Designing an antibody Fv against Alba

The target is the DNA/RNA-binding protein Alba from the DPANN group.

Target sequence: MPENKPENDNVVLIGKKPTIGYVLAVLTQLSQGAKEVVIRARGKQIARAVTVLELLKRKYRPDIKTKSITTSTEDVPKEDGKVTKVSAIEIIVEA

Starting Fv, with heavy (H:) and light (L:) chains each numbered sequentially: VH: EVQLVESGGGLVQPGGSLRLSCAASGFTLSNYAMHWVRQAPGKGLEWVASILPSGSFTYYADSVKGRFTISADTSKNTAYLQMNSLRAEDTAVYYCARELDLESLYFDYWGQGTLVTVSS VL: DIQMTQSPSSLSASVGDRVTITCRASQSIGNYVAWYQQKPGKAPKLLIYSDSYLQSGVPSRFSGSRSGTDFTLTISSLQPEDFATYYCQQHYRLPSTFGQGTKVEIK

Predicted starting complex, target first:
């Protein structure tokens, strides 16, 4: 399977790579006909997810609509076997 | 040291074609958004075209859309502007410019410019 | 498209003068204004971005400010090397647009 293929066709998971890569991933999904794109991030990557949304709305696709922004707390296992709580965000944009 | 060097300008008749080059050094061009900005003689600056990193998306001013094509060749670290169906109003000095980062659309480095004259 | 209306189109000033150049955006654009200096036969040079942040290597006599959609470039004490044409640019979104320029000439 190609290394650069998105995990789900309409889901972009925000990690530690440069912000432009995630903007391009969202633009690619939209250019391929996706009606919605789901942007997800945890912890410190939440700020990058919001930056991706704002760049899309301002610079690249001012015509998109923000369908929803939801926040949650997720359990993440640690190396010591314990579970820690992290914040998460899900942003849904539609063409 | 970051440098941008444009070439390919010259005199061309209306309806003609020309290809401009922007050779980059001191940075990897495909990691940046690159732009063409033109300036007609005695006039102000006009944004013309943009190409996002790795050539993934392109954008054009309405005045050139359908006639001009921006591209990049990563192996040569060079951006291009293919100009077709040229008109007298396309006469200008053409600058290539680098966008500093993704959250901005301002240009930290510019080439020296190359003159395109479209005249009978 | 976002229009940038720059004034004045030209001004005459002496070395040591305080010079003020204004741009007005046709809509709200936050602080997304850059200022460029251009000398004859040369490419524009970035002075200020995000309305008030000084580009590295630019003298502190240059400053920028904003009031709503009105943006101002100020040169606190004009120097001989500051005689040039100045452009504002909205860097809010594409198509990016420039003011028509202000030529600062020796009085």
């Amino acid at each position: 399977m190609p290394e650069n293929k998105p995990e789900n066709d309409n889901v972009v998971l925000i990690g530690k790579k440069p912000t432009i890569g995630y903007v391009l991933a969202v633009l690619t999904q939209l250019s391929q006909g996706a009606k919605e794109v789901v942007i997800r991030a945890r912890g410190k990557q939440i700020a990058r997810a919001v930056t991706v949304l704002e760049l899309l709305k301002r610079k690249y696709r001012p015509d998109i609509k923000t369908k929803s922004i939801t926040t949650s707390t997720e359990d993440v296992p640690k190396e010591d076997g314990k579970v820690t709580k992290v914040s998460a965000i899900e942003i849904i944009v539609e063409a | 040291e970051v440098q941008l060097v444009e070439s390919g300008g010259g005199l061309v008749q209306p309806g003609g074609s020309l290809r401009l080059s922007c050779a980059a050094s001191g940075f990897t061009l495909s990691n940046y958004a690159m732009h063409w900005v033109r300036q007609a003689p005695g006039k102000g600056l006009e944004w013309v075209a943009s190409i996002l990193p790795s050539g993934s998306f392109t954008y054009y001013a309405d005045s050139v859309k359908g006639r001009f094509t921006i591209s990049a060749d990563t192996s040569k670290n060079t951006a291009y502007l293919q100009m077709n169906s040229l008109r007298a109003e396309d006469t200008a000095v053409y600058y290539c410019a680098r966008e500093l980062d993704l959250e901005s659309l301002y240009f930290d480095y510019w080439g020296q410019g190359t003159l395109v004259t479209v005249s009978s | 498209d976002i229009q940038m209306t720059q004034s004045p189109s030209s001004l005459s000033a002496s070395v040591g003068d305080r010079v003020t150049i204004t741009c007005r955006a046709s809509q709200s654009i936050g602080n997304y204004v850059a200022w460029y200096q251009q000398k004859p036969g040369k490419a524009p040079k970035l002075l200020i971005y995000s309305d008030s942040y000084l580009q590295s290597g630019v003298p502190s006599r240059f400053s920028g400010s904003r009031s709503g959609t009105d943006f101002t470039l100020t040169i606190s004490s004009l120097q001989p090397e500051d005689f040039a044409t100045y452009y504002c640019q909205q860097h809010y979104r594409l198509p990016s647009t420039f003011g028509q320029g202000t030529k600062v000439e020796i009085k």

All structures and outcomes here are computed rather than measured, so real binding may differ.

1. What happens with methionine in place of H:Ala33, which has no steady target contact, and serine in place of L:Leu94, which grazes the target's Lys59? The pair ranks lower, and the starting sequence remains the working design. The variant cannot be placed reliably on the target, so there are no contacts to explain the result.

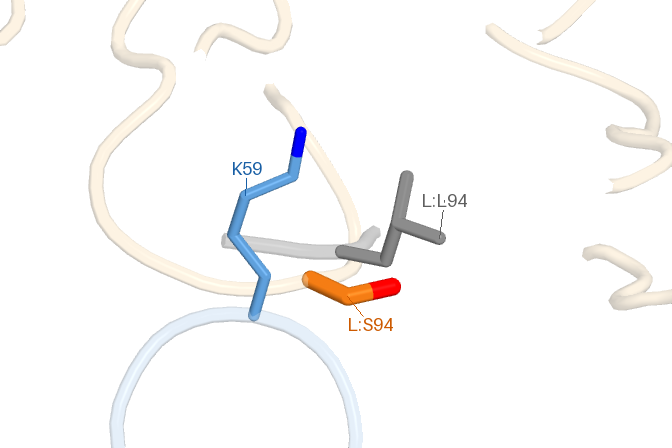
Serine in place of L:Leu94 near target Lys59, overlaid on the earlier pose, with the old side chain gray, the new one orange and the target blue. In every panel, a dashed line is a polar contact in that particular model; some don't hold up in repeat predictions, and the text doesn't count them.

2. Suppose methionine in place of H:Ala33 comes with isoleucine in place of H:Ser54 and histidine in place of H:Leu100, all at positions without steady target contact? The calculation strongly favors this set, which becomes the working design. H:Met33 rests against target Lys59 and H:Ile54 against target Leu24, while H:His100 makes no lasting contact. Elsewhere, H:Tyr59 gains a hydrogen bond to the backbone of target Tyr60, and L:Arg93 meets target Arg58. Added nonpolar packing probably contributes, though no single mutation can be credited.

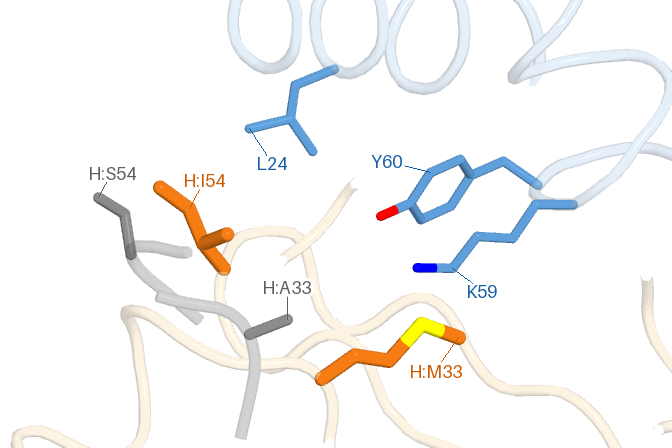
Methionine in place of H:Ala33 and isoleucine in place of H:Ser54, with target Leu24, Lys59 and Tyr60.

3. How does serine in place of L:Leu94 fare alone, where the leucine only brushes target Arg58 and Lys59? It ranks higher and is kept. The serine makes a backbone-to-backbone hydrogen bond with Arg58, bonds to the backbone of Lys59 and packs against that lysine. The backbones of H:Asp101 and L:His91 also gain bonds to Lys59 and Arg58 respectively, although H:Leu52 leaves target Leu24. A small polar residue seems to suit the target backbone here. Since the same mutation was part of the lower-ranked pair in step 1, its value apparently depends on the surrounding sequence.

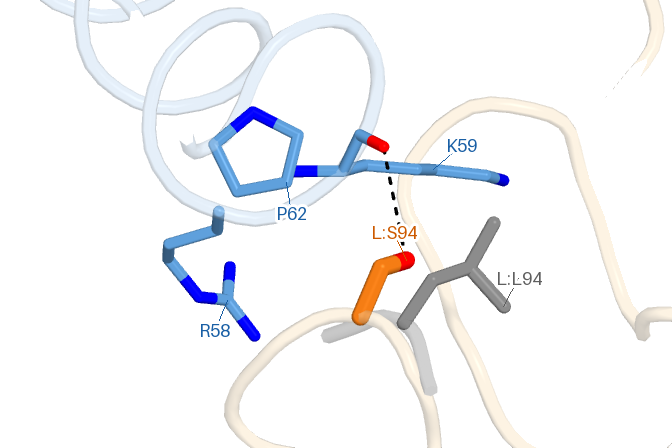
Serine in place of L:Leu94, with target Arg58, Lys59 and Pro62.

4. H:Leu52 lies against target Tyr60, and the backbone of H:Ser104 bonds to target Lys59. What comes of phenylalanine in place of the leucine and tyrosine in place of the serine? Binding is predicted to weaken greatly, and both are dropped. H:Phe52 contacts target Ile20 and Leu24 instead, and H:Tyr104 hardly reaches Lys59. H:Asp101 loses its bond to Lys59, while L:Tyr32 and L:His91 lose their contacts with target Arg58. The added bulk may push the loops out of position.

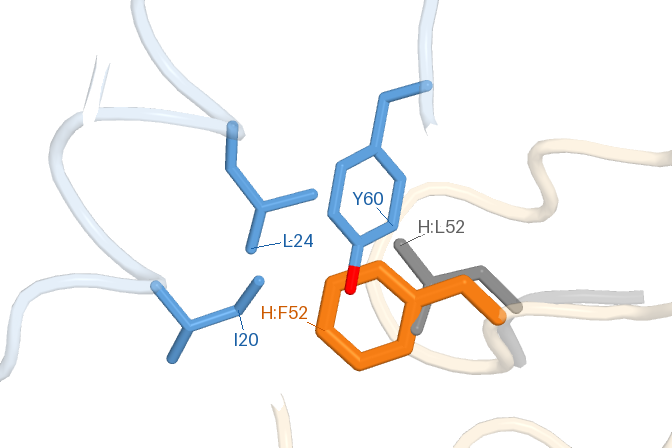
Phenylalanine in place of H:Leu52, with target Ile20, Leu24 and Tyr60.

5. What about glutamine in place of H:Asp101, isoleucine in place of H:Leu102, tryptophan in place of H:Leu105 and phenylalanine in place of L:Ser94? All the old residues engage target Lys59; H:Leu102 also contacts target Ile20 and Tyr60, and L:Ser94 target Arg58. The set is expected to hurt and is discarded. H:Ile102 packs against target Thr19, Ile20 and Leu55, H:Trp105 stays on Lys59, and L:Phe94 reaches target Pro62. However, the mutated positions lose their hydrogen bonds to Lys59, and the new packing apparently cannot compensate.

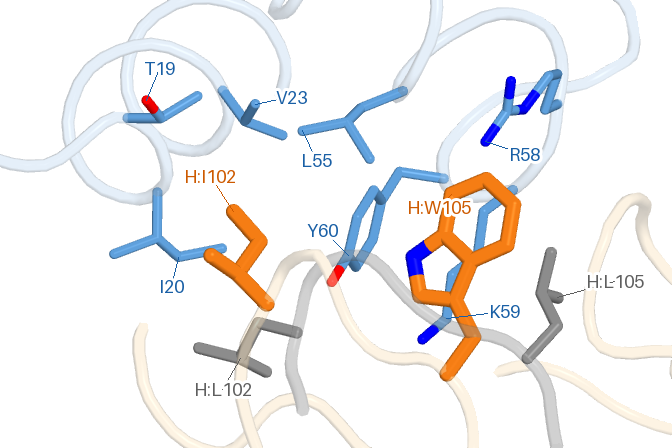
Isoleucine in place of H:Leu102 and tryptophan in place of H:Leu105, with target Thr19, Ile20, Leu55 and Lys59.

6. Target Lys59 forms a salt bridge with H:Glu99 and a hydrogen bond with the backbone of H:Asp101. What follows from aspartate in place of H:Glu99 and serine in place of H:Asp101? The pair is predicted to strengthen binding and joins the working design. Both interactions survive, and H:Met33 gains packing against Lys59 and target Tyr60. Shorter side chains may let the loop fit more closely around the lysine.

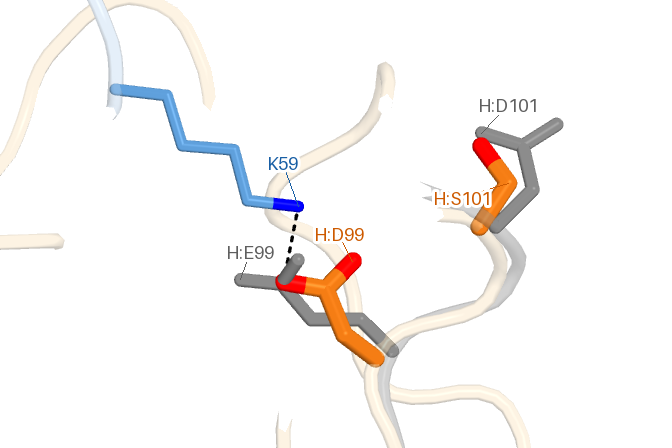
Aspartate in place of H:Glu99 and serine in place of H:Asp101, with target Lys59.

7. H:Met33 touches target Lys59 and Tyr60, H:Asp99 pairs with Lys59, and L:Arg93 contacts target Arg58 and Pro62. How does the design respond to asparagine, glutamate and alanine in their respective places? It ranks far lower, so none is kept. The salt bridge persists and H:Asn33 hydrogen-bonds to Tyr60, but the methionine's packing is gone. L:Ala93 still touches Arg58, yet neither packs against Pro62 nor bonds to its backbone. These losses plausibly outweigh the new bond.

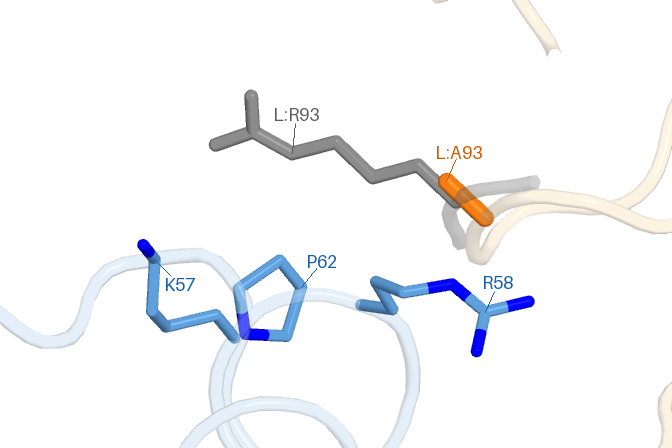
Alanine in place of L:Arg93, with target Lys57, Arg58 and Pro62.

8. H:Glu103 rests on target Leu55, the backbone of L:Tyr92 bonds to target Arg58, and L:Arg93 spans Arg58 and target Pro62. What if methionine, aspartate and tryptophan take their respective places? The calculation strongly disfavors the set, and the working design stands. No dependable bound arrangement emerges, so the cause cannot be traced to particular contacts.

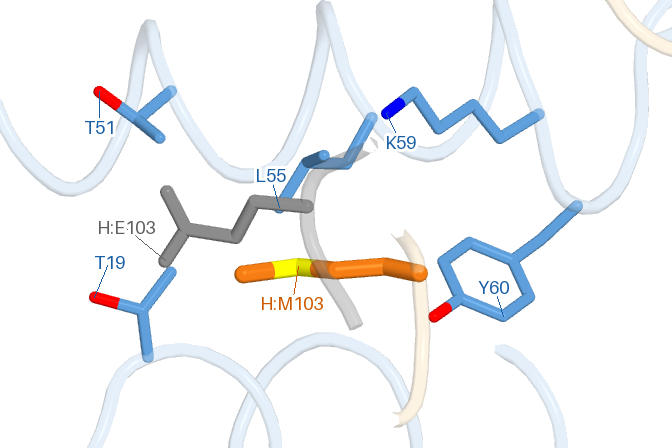
Methionine in place of H:Glu103, with target Thr19, Thr51 and Leu55.

9. What is the effect of glutamate in place of H:Leu52, which touches target Tyr60, with glycine in place of H:Ser104, whose backbone bonds to target Lys59? The pair is expected to hurt badly and is set aside. Its position on the target is uncertain. A charge beside a nonpolar patch and a more flexible loop are possible causes, though only on general chemical grounds.

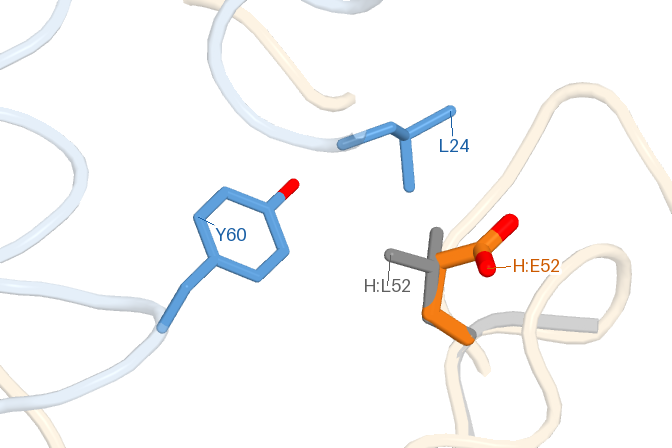
Glutamate in place of H:Leu52, overlaid on the earlier pose, with target Leu24 and Tyr60.

10. And threonine alone in place of H:Ser104, the same backbone partner of target Lys59? The ranking is about the same, so serine stays. Threonine keeps the hydrogen bond, which belongs to the main chain, and its extra methyl group appears to be tolerated without adding a contact.

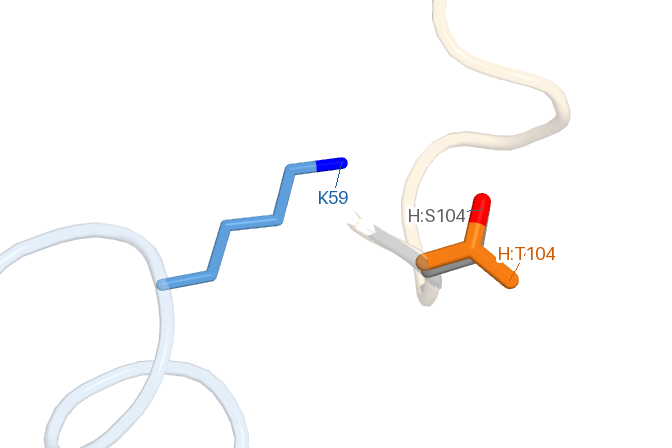
Threonine in place of H:Ser104, with target Lys59.

11. H:Ser101 and L:Tyr92 bond through their backbones to target Lys59 and Arg58 respectively, and H:Leu105 lies against Lys59. Where do glutamate in place of both H:Ser101 and L:Tyr92, and glutamine in place of H:Leu105, leave the design? It ranks far lower, and the mutations are dropped. There is no trustworthy model of this complex to show why, but adding acids near basic target residues evidently does not guarantee a better prediction.

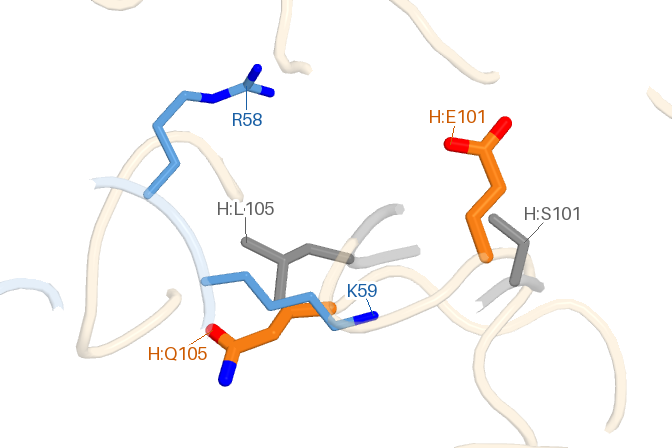
Glutamate in place of H:Ser101 and glutamine in place of H:Leu105, overlaid on the earlier pose, with target Arg58 and Lys59.

12. What results from methionine in place of H:Ile54, tyrosine in place of H:Phe57, alanine in place of H:Ser104 and glycine in place of L:Ser94? Between them, the first two residues cover target Leu24 and Leu27, while the serines bond to target Arg58 and Lys59. Predicted binding weakens sharply, and nothing is carried forward. H:Met54 moves to target Ile20, and H:Tyr57 trades Leu24 for target Tyr60, which H:Tyr59 releases. H:Ala104 keeps its backbone bond, but L:Gly94 loses Lys59. Poorer coverage of Leu24 and Lys59 may be responsible.

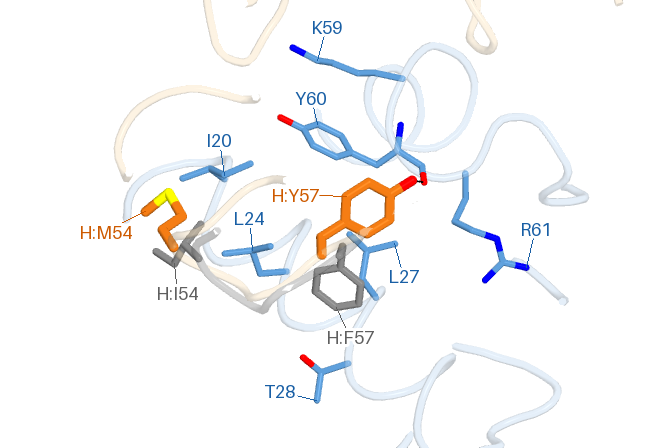
Tyrosine in place of H:Phe57 and methionine in place of H:Ile54, with target Ile20, Leu24, Leu27 and Tyr60.

13. How does the calculation treat threonine in place of H:Ser104 together with isoleucine in place of H:Leu105, both of which contact target Lys59? It shows no clear preference, and the working design is unchanged. H:Thr104 retains the backbone bond and H:Ile105 the packing, so these similar side chains seem to do the same jobs.

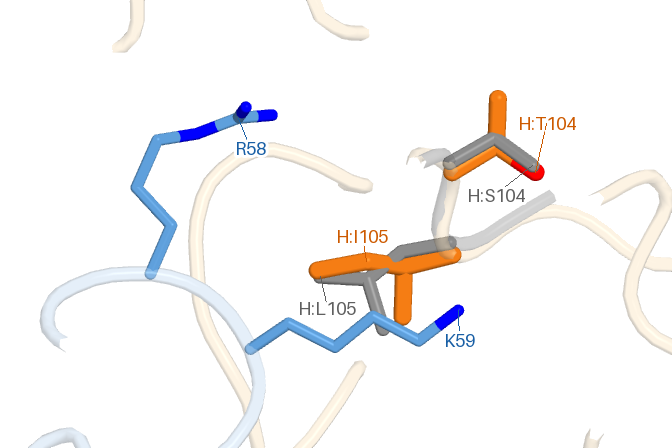
Isoleucine in place of H:Leu105 and threonine in place of H:Ser104, with target Arg58 and Lys59.

14. H:Phe57 covers target Leu24 and Leu27, while L:Tyr32 packs against target Arg58 and the backbone of L:Tyr92 bonds to it. What happens with tryptophan, threonine and valine in their respective places? The set is strongly disfavored by the calculation and is not kept. H:Trp57 holds only Leu27, and L:Thr32 and L:Val92 scarcely meet Arg58. Loosening the hold on both Leu24 and Arg58 is a likely explanation.

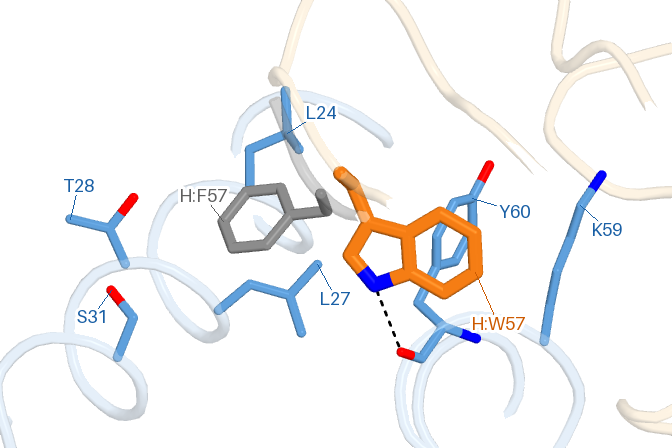
Tryptophan in place of H:Phe57, with target Leu24, Leu27, Thr28 and Ser31.

15. What about phenylalanine in place of H:Leu52, which touches target Tyr60, alongside asparagine in place of H:Asp99, the salt-bridge partner of target Lys59? This pair ranks far lower and is discarded. H:Phe52 again shifts to target Ile20 and Leu24. Neutral H:Asn99 has no steady contact, and the backbones of H:Ser101, H:Leu102 and H:Ser104 all lose their bonds to Lys59. The acid may anchor the lysine within the loop, although the phenylalanine could share the blame.

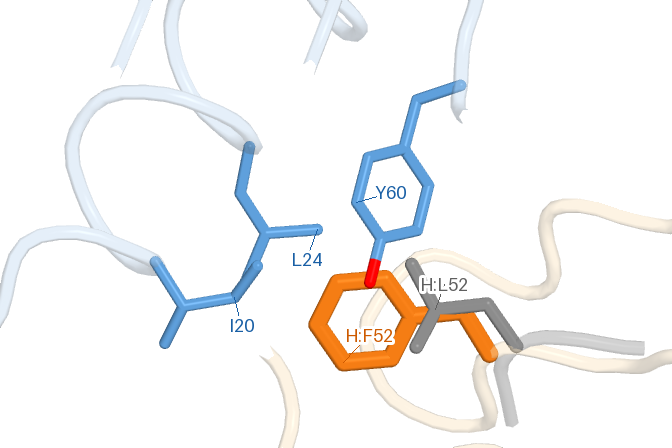
Phenylalanine in place of H:Leu52, with target Ile20, Leu24 and Tyr60.

16. Suppose threonine in place of H:Ser104 and isoleucine in place of H:Leu105, both at target Lys59, come with isoleucine in place of H:Pro53 and alanine in place of L:Ser96, where there is no steady target contact? The combination is expected to help and becomes the working design. The Lys59 contacts persist, and H:Ile53 and L:Ala96 still make no lasting contact. Comparison with step 13 points to one or both of these additions, perhaps through loop shape, but their contacts do not explain the gain.

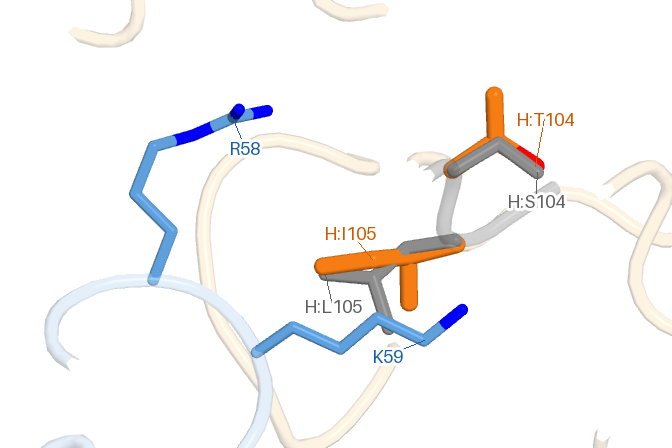
Isoleucine in place of H:Leu105 and threonine in place of H:Ser104, with target Arg58 and Lys59.

17. H:Leu52 touches target Leu24 and Tyr60, H:Leu102 packs against target Ile20 and bonds through its backbone to target Lys59 and Tyr60, and H:Ile105 lies against Lys59. How do isoleucine, phenylalanine and threonine fare in their respective places? They are predicted to weaken binding and are dropped. H:Ile52 keeps the same partners, but H:Phe102 loses the bond to Lys59 and H:Thr105 exchanges packing for a hydrogen bond. H:Phe57 gains target Thr28 as H:Ile54 leaves Leu24. A poorer fit around Lys59 and Leu24 may account for the decline.

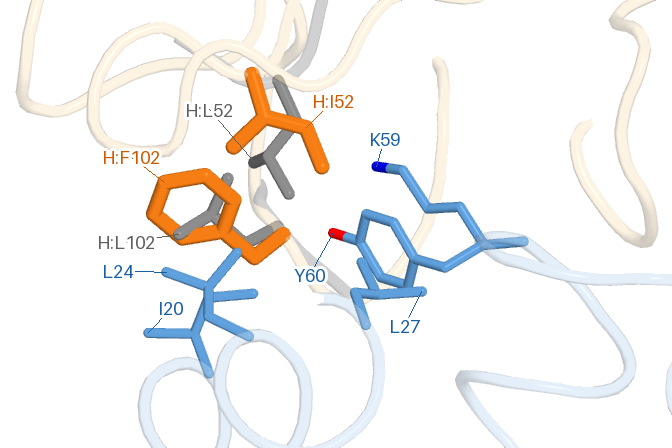
Phenylalanine in place of H:Leu102 and isoleucine in place of H:Leu52, with target Ile20, Leu24, Lys59 and Tyr60.

The best design overall comes from step 16 and ranks far higher than the start, with a confidently predicted interface: VH: EVQLVESGGGLVQPGGSLRLSCAASGFTLSNYMMHWVRQAPGKGLEWVASILIIGSFTYYADSVKGRFTISADTSKNTAYLQMNSLRAEDTAVYYCARDHSLETIYFDYWGQGTLVTVSS VL: DIQMTQSPSSLSASVGDRVTITCRASQSIGNYVAWYQQKPGKAPKLLIYSDSYLQSGVPSRFSGSRSGTDFTLTISSLQPEDFATYYCQQHYRSPATFGQGTKVEIK

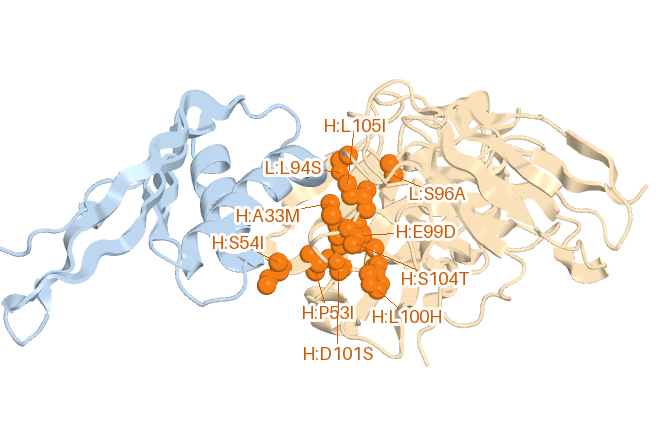
The final complex, with the target pale blue, the binder pale orange and side chains that differ from the start as orange spheres.

The predictions favor a binder that encloses target Lys59. An acid at H:99, aspartate in the best design, supplies the salt bridge, while the backbones of H:101, H:102 and H:104 supply hydrogen bonds. Serine or threonine suits H:104, and leucine or isoleucine at H:105 packs against the lysine. In the improved background, serine at L:94 is preferred to leucine and bonds to the target backbone. Next to it, target Arg58 is held by the packing of L:Tyr32 and L:Arg93 and the backbones of L:His91 and L:Tyr92.

They also favor nonpolar cover for target Ile20, Leu24, Leu27 and Tyr60, provided by H:Met33, H:Leu52, H:Ile54, H:Phe57 and H:Leu102, with H:Tyr59 adding a bond to the backbone of Tyr60.

The disfavored designs include those that neutralize H:99, put aromatic rings at H:52 or H:104, add acids at H:52 or L:92, or replace the light-chain tyrosines and arginine around target Arg58. These mutations all came in groups, so individual blame is uncertain, but new contacts gained at the expense of those around Arg58 and Lys59 are generally expected to hurt.